Scientist: The target is a flavin reductase-like, FMN-binding protein from Alphaproteobacteria.

Target sequence: MPFDDRAFRKALGCFASGVTVITTLDAAQRPVGVTVSAFSSLSLDPPMVLFCLGKSTSNLEAFRQGPVSISILAEGQQDLSIRFASRGVDKFAGLEMDTAPGGVPAPKDVLARLDCVITQTIEGGDHLIVLCAVEDLITRTGGQPLVYFRGSYTQVGVLPV

Starting minibinder sequence: MKKVETLEAYRVETDNGEMILVVIKAEGLVQSFTISEEIYLAALKKVGIDRKDVKIYEYDPSNAPIGEVNEEKEKRRLDSFLR

All structures and binding outcomes here come from computation, not measurement.

What does P65S do, in a binder loop?

Colleague: It is predicted to diminish binding. The proline lies against the target's R9, and its backbone hydrogen-bonds to the target's Y148. The serine mutant cannot be placed reliably, so the reason is uncertain, but serine may offer too little surface to R9. P65 stays.

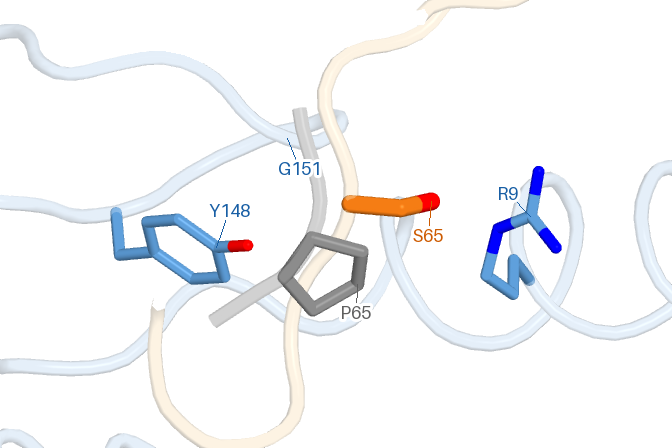
P65S is overlaid on the earlier pose near R9, Y148 and G151, with the old side chain gray, the new one orange and target residues blue. Dashes in these pictures mark polar contacts in a single prediction; some don't hold up in repeat predictions, and the text doesn't count them.

Scientist: And Y10E, on the binder's first strand?

Colleague: Predicted affinity is far lower. The tyrosine packs against the target's I82 and S86, whereas the mutant has no dependable modelled position. Replacing a broad ring with a charge probably removes useful cover from the hydrophobic I82. Y10 stays.

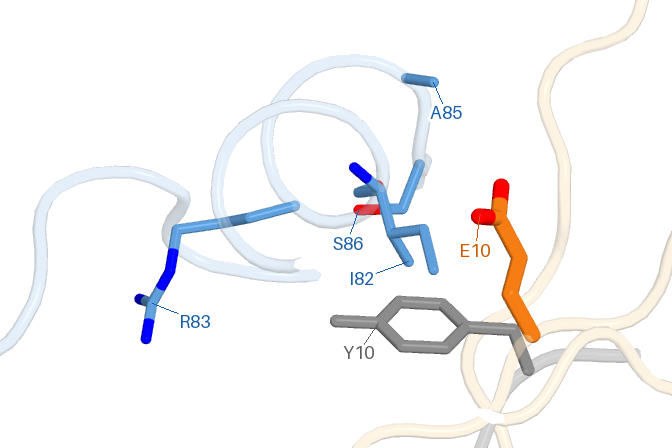
Y10E is shown with target residues I82, R83, A85 and S86.

Scientist: What about V23L on the second strand, with A64I in the loop?

Colleague: The pair is predicted to boost binding and becomes the running best. A64 rests only on the target's Y148, while isoleucine also reaches its V19, T35, S37 and Y153. The binder's N63 picks up the target's L53 too. L23 keeps valine's contact with the target's D79 but loses I82, as does the binder's Y59. Better filling around position 64 is the likeliest explanation, though neither substitution is tested alone.

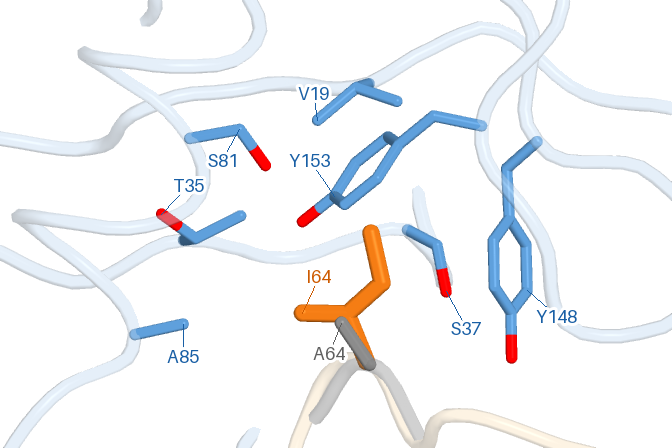
A64I is shown with target residues including V19, T35, S37, Y148 and Y153.

Scientist: How do the loop substitutions S62L and E68Q fare together?

Colleague: They are predicted to be very harmful and are dropped. In the running best, the backbone of S62 hydrogen-bonds to the target's H127, and E68 forms a salt bridge with the target's R6. The mutant's placement is too uncertain to read contacts from. Leucine might crowd the loop, and glutamine lacks the charge for a salt bridge, so either could be responsible.

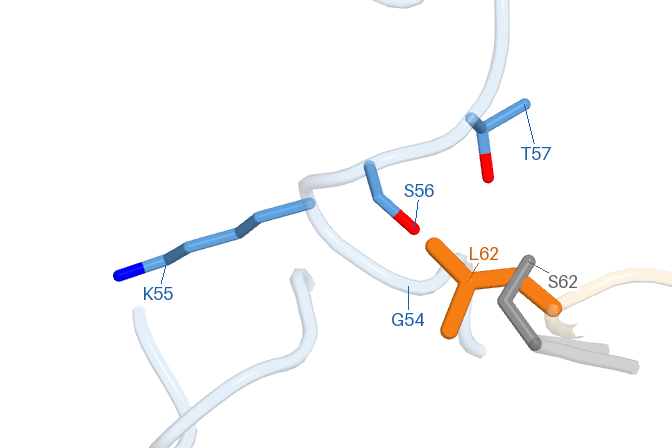
S62L is overlaid on the earlier pose beside target residues G54, K55, S56 and T57.

Scientist: Suppose strand position 23 and loop position 66 both get larger, with L23W and I66R?

Colleague: Predicted affinity falls sharply, so neither is kept. L23 sits against the target's D79, and I66 only grazes its G151 and Y153. No trustworthy arrangement emerges for the mutant. Tryptophan may be too bulky, or arginine may be repelled by the target's nearby arginines.

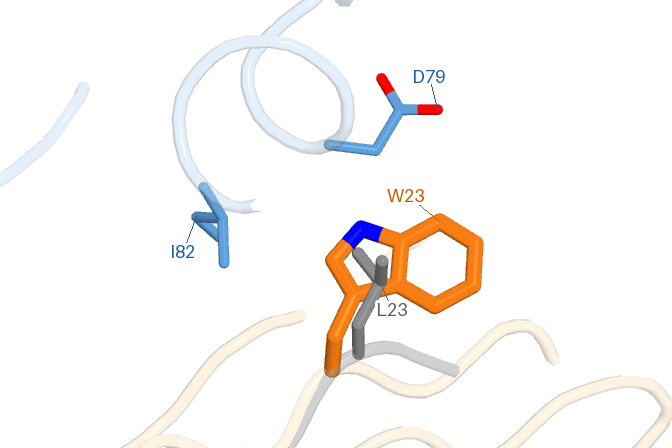
L23W is shown beside target residues D79 and I82.

Scientist: What happens with I66F alone?

Colleague: This one is predicted to be harmful. Isoleucine brushes the target's G151 and Y153, and the larger ring likewise only skims R9, Y148 and G151. The binder's G67 also loses its backbone hydrogen bond with G151. The added bulk seems to buy no real packing, and the running best is unchanged.

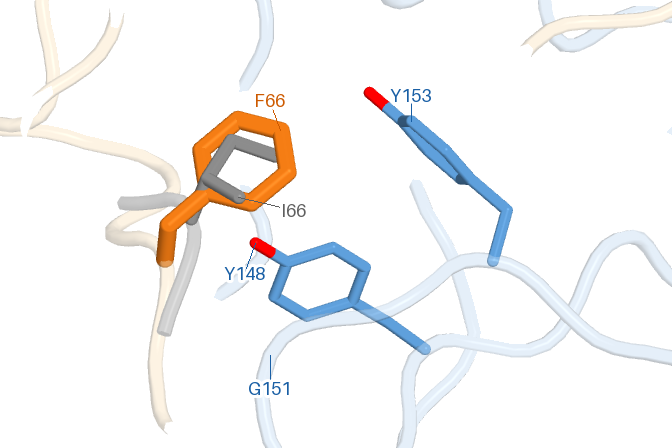
I66F is shown with target residues Y148, G151 and Y153.

Scientist: And I66V?

Colleague: Predicted affinity is higher, making this the running best. Valine makes the same faint contacts as phenylalanine and loses the same G67 hydrogen bond, so that loss alone cannot explain the phenylalanine result. Here, however, the binder's N63 gains packing against the target's V34. A smaller side chain may let the loop settle better.

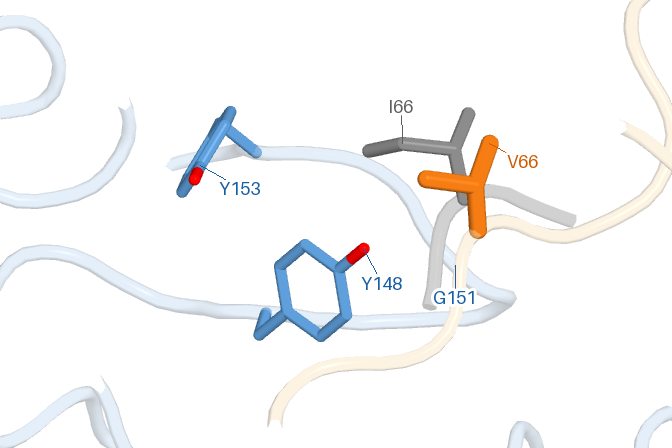
I66V is shown with target residues Y148, G151 and Y153.

Scientist: What about E58L on the fourth strand, with G67S in the loop?

Colleague: Together they are predicted to diminish binding and are set aside. Position 58 keeps its backbone hydrogen bond with the target's R87, and serine, like glycine, hardly meets the target's R150 and G151. However, the binder's N63 loses a hydrogen bond from its backbone to the target's S37. Perhaps the loop needs glycine's flexibility, or the negative charge helps near R87.

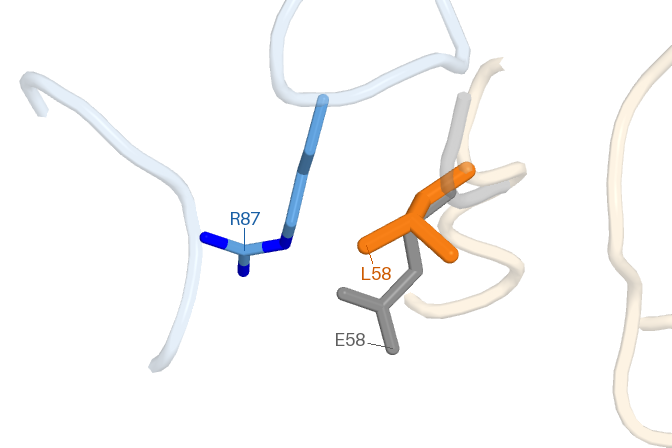
E58L is shown beside target residue R87.

Scientist: How does D15Y, in an earlier loop, do with E58N?

Colleague: Predicted affinity is lower, so both are discarded. D15 forms a salt bridge with the target's R9 and a backbone hydrogen bond to its R6. Tyrosine gives these up, lying against both arginines and hydrogen-bonding to the target's D5 backbone. N58 keeps the backbone bond with R87, but the binder's Y57 loses the target's G88. The binder's G67 and E68 regain their links to G151 and R6, apparently without making up the difference. Removing negative charge from beside arginines is a plausible cost of either substitution.

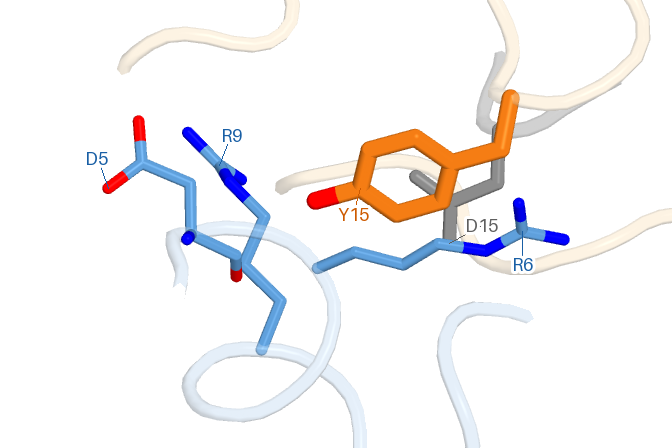
D15Y is shown with target residues D5, R6 and R9.

Scientist: And L21I on the second strand, with P65E?

Colleague: That combination is predicted to be helpful and takes over as the running best. I21 packs on the target's I82 just as leucine does. E65 preserves the backbone hydrogen bond to the target's Y148 and adds packing against R9, which proline no longer makes in the preceding design. So proline is not essential. Unlike serine, glutamate offers reach and a charge complementary to R9, although L21I may contribute as well.

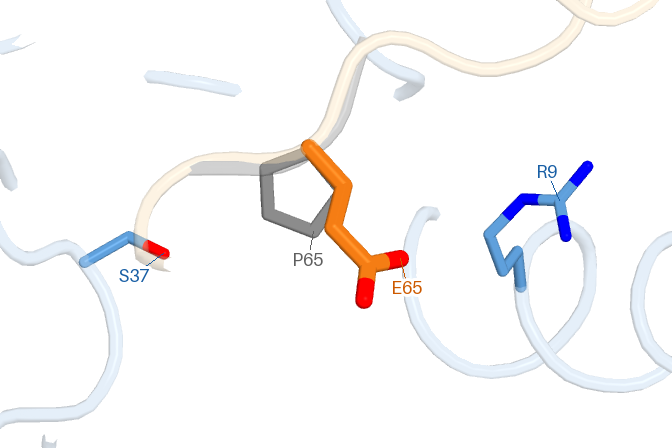
P65E is shown with target residues R9 and S37.

Scientist: What do Q31R and S32D do on the third strand?

Colleague: They are predicted to be harmless, with affinity about the same, and are not carried forward. Arginine, like glutamine, only grazes the target's Q78. S32 lightly touches the target's Q78, I82 and Y153, while aspartate packs against Q78 and I82. The binder's L23 also regains I82, yet the closer packing brings no clear benefit.

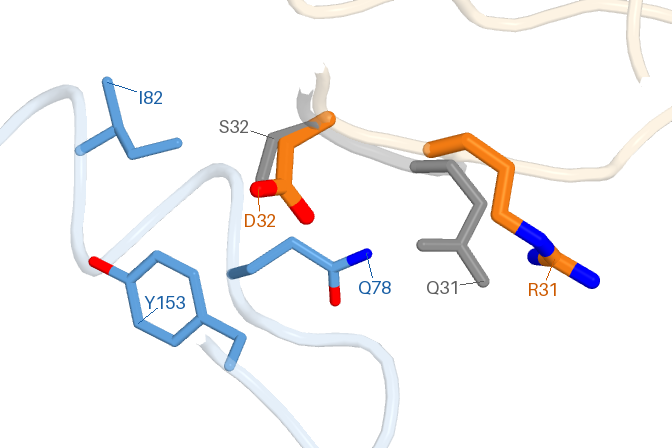
S32D and Q31R are shown with target residues Q78, I82 and Y153.

Scientist: Then what about S32D without Q31R?

Colleague: Alone, it is predicted to diminish binding severely and is rejected. Serine's light contacts give way to a complex that cannot be modelled with confidence. A negative charge may be costly beside the target's hydrophobic I82 and near its D79. The binder's R31 evidently offsets that in the double mutant, possibly by balancing the charge.

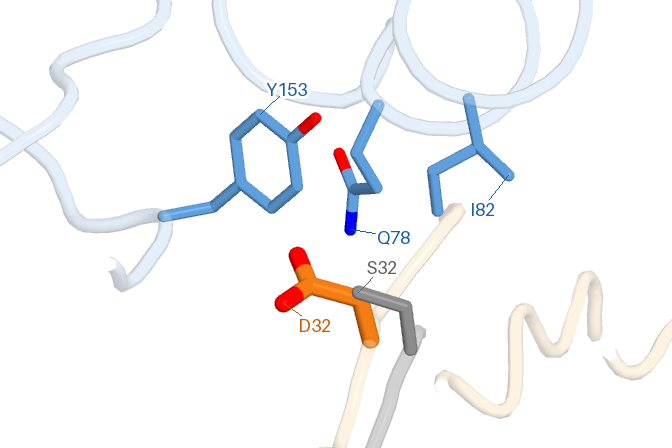
S32D is overlaid on the earlier pose near target residues Q78, I82 and Y153.

Scientist: How does S32N compare with the running best?

Colleague: It is predicted to boost binding and is adopted. Asparagine turns serine's glancing contacts with the target's I82 and Y153 into proper packing. Since it is about the size of aspartate but neutral, the comparison suggests that this spot welcomes extra volume without an unbalanced negative charge.

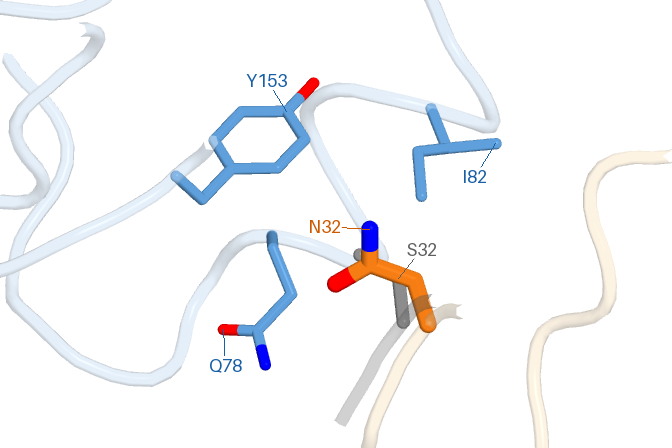
S32N is shown with target residues Q78, I82 and Y153.

Scientist: What if both loops become more hydrophobic, with D15I and N63L?

Colleague: Predicted affinity is much lower, and neither is kept. N63 packs against the target's V34, V36 and L53, hydrogen-bonds through its backbone with S37, and also bonds to T57 and the G54 backbone. Leucine loses all of this and touches the target's A85 instead. I15 still rests on the target's R6 but gives up aspartate's backbone hydrogen bond and its salt bridges with R6 and R9. The binder's S62, I64 and N32 shed contacts too, despite gains at Y59 and G67. The lost polar interactions probably matter, though the blame cannot be divided.

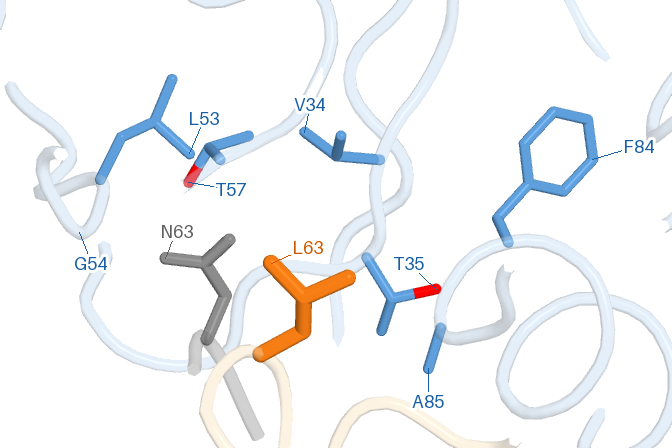
N63L is shown with target residues including V34, L53, G54, T57 and A85.

Scientist: What about restoring the starting residues with I64A and V66I?

Colleague: That is predicted to be strongly harmful, so I64 and V66 remain. I64 packs against the target's V19, T35, S37 and Y148, whereas alanine loses V19 and only brushes the rest. Position 66 stays peripheral. The binder also loses D15's salt bridge with R6, V30's backbone hydrogen bond to Q78 and N32's packing on Y153. This fits the idea that I64 fills a hollow, but valine is already favored over isoleucine at 66, so both reversions may contribute.

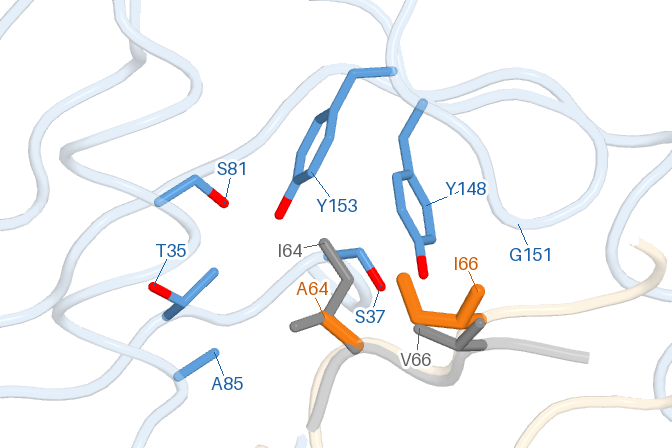
I64A and V66I are shown with target residues including T35, S37, Y148, G151 and Y153.

Scientist: And the polar substitutions D15E and N63S?

Colleague: They are predicted to diminish binding greatly, leaving the running best in place. E15 retains the salt bridges with the target's R6 and R9, though not the backbone hydrogen bond. S63 trades asparagine's whole network for a hydrogen bond to the target's T35 backbone and contact with A85. The binder's S62 loses H127, while G67 and E68 recover G151 and R6. With the charge at 15 preserved, suspicion falls mainly on position 63, where serine is probably too short, though that substitution is not isolated.

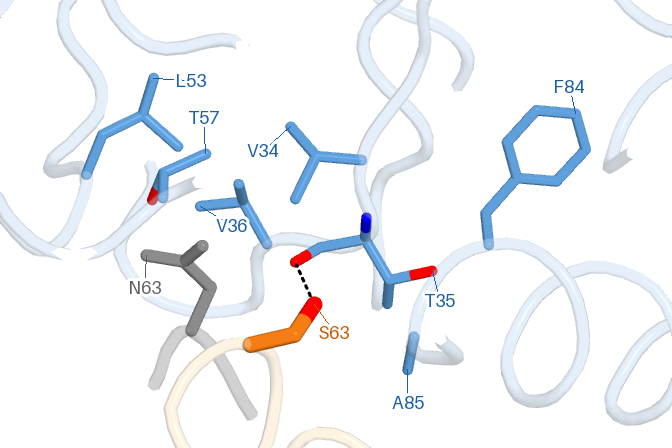
N63S is shown with target residues including V34, T35, V36, L53, T57 and A85.

Scientist: Which design is best overall?

Colleague: The one carrying L21I, V23L, S32N, A64I, P65E and I66V. Its predicted affinity is far higher than the starting design's, and its interface is modelled with confidence.

Final sequence: MKKVETLEAYRVETDNGEMIIVLIKAEGLVQNFTISEEIYLAALKKVGIDRKDVKIYEYDPSNIEVGEVNEEKEKRRLDSFLR

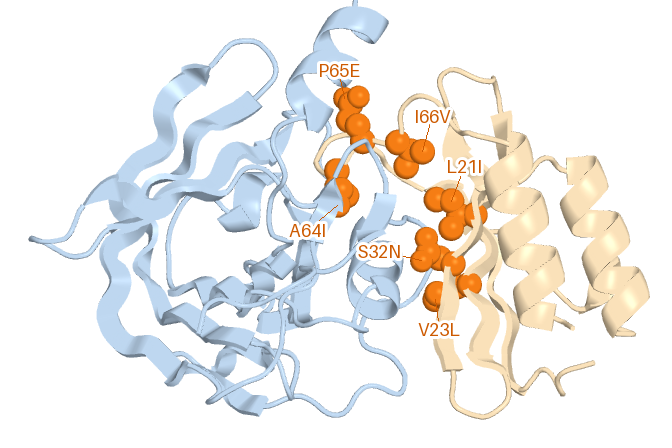
The final complex is shown with the target pale blue, the binder pale orange and the side chains that differ from the start as orange spheres.

Scientist: So what does this target want from a binder?

Colleague: The predictions favor a closely fitted loop, with asparagine at 63 hydrogen-bonding to the target's S37, G54 and T57, isoleucine at 64 filling the space by its V19 and Y148, and a small valine at 66. They favor acidic residues at 15 and 65 facing the target's R6 and R9 patch, and in the final model E65 forms a salt bridge with R9.

On the binder's strands, they favor covering the target's I82 with aromatic Y10, aliphatic I21 and neutral N32. The binder's E58 and D60 hold the target's R87 and A85 through backbone hydrogen bonds, with D60 also pairing with R87's charge.

They argue against glutamate at 10, an uncompensated aspartate at 32, serine at 65 and added bulk at 66. With less certainty, because the evidence comes from paired substitutions, they also disfavor replacing N63, shrinking I64 or removing the charge at 15.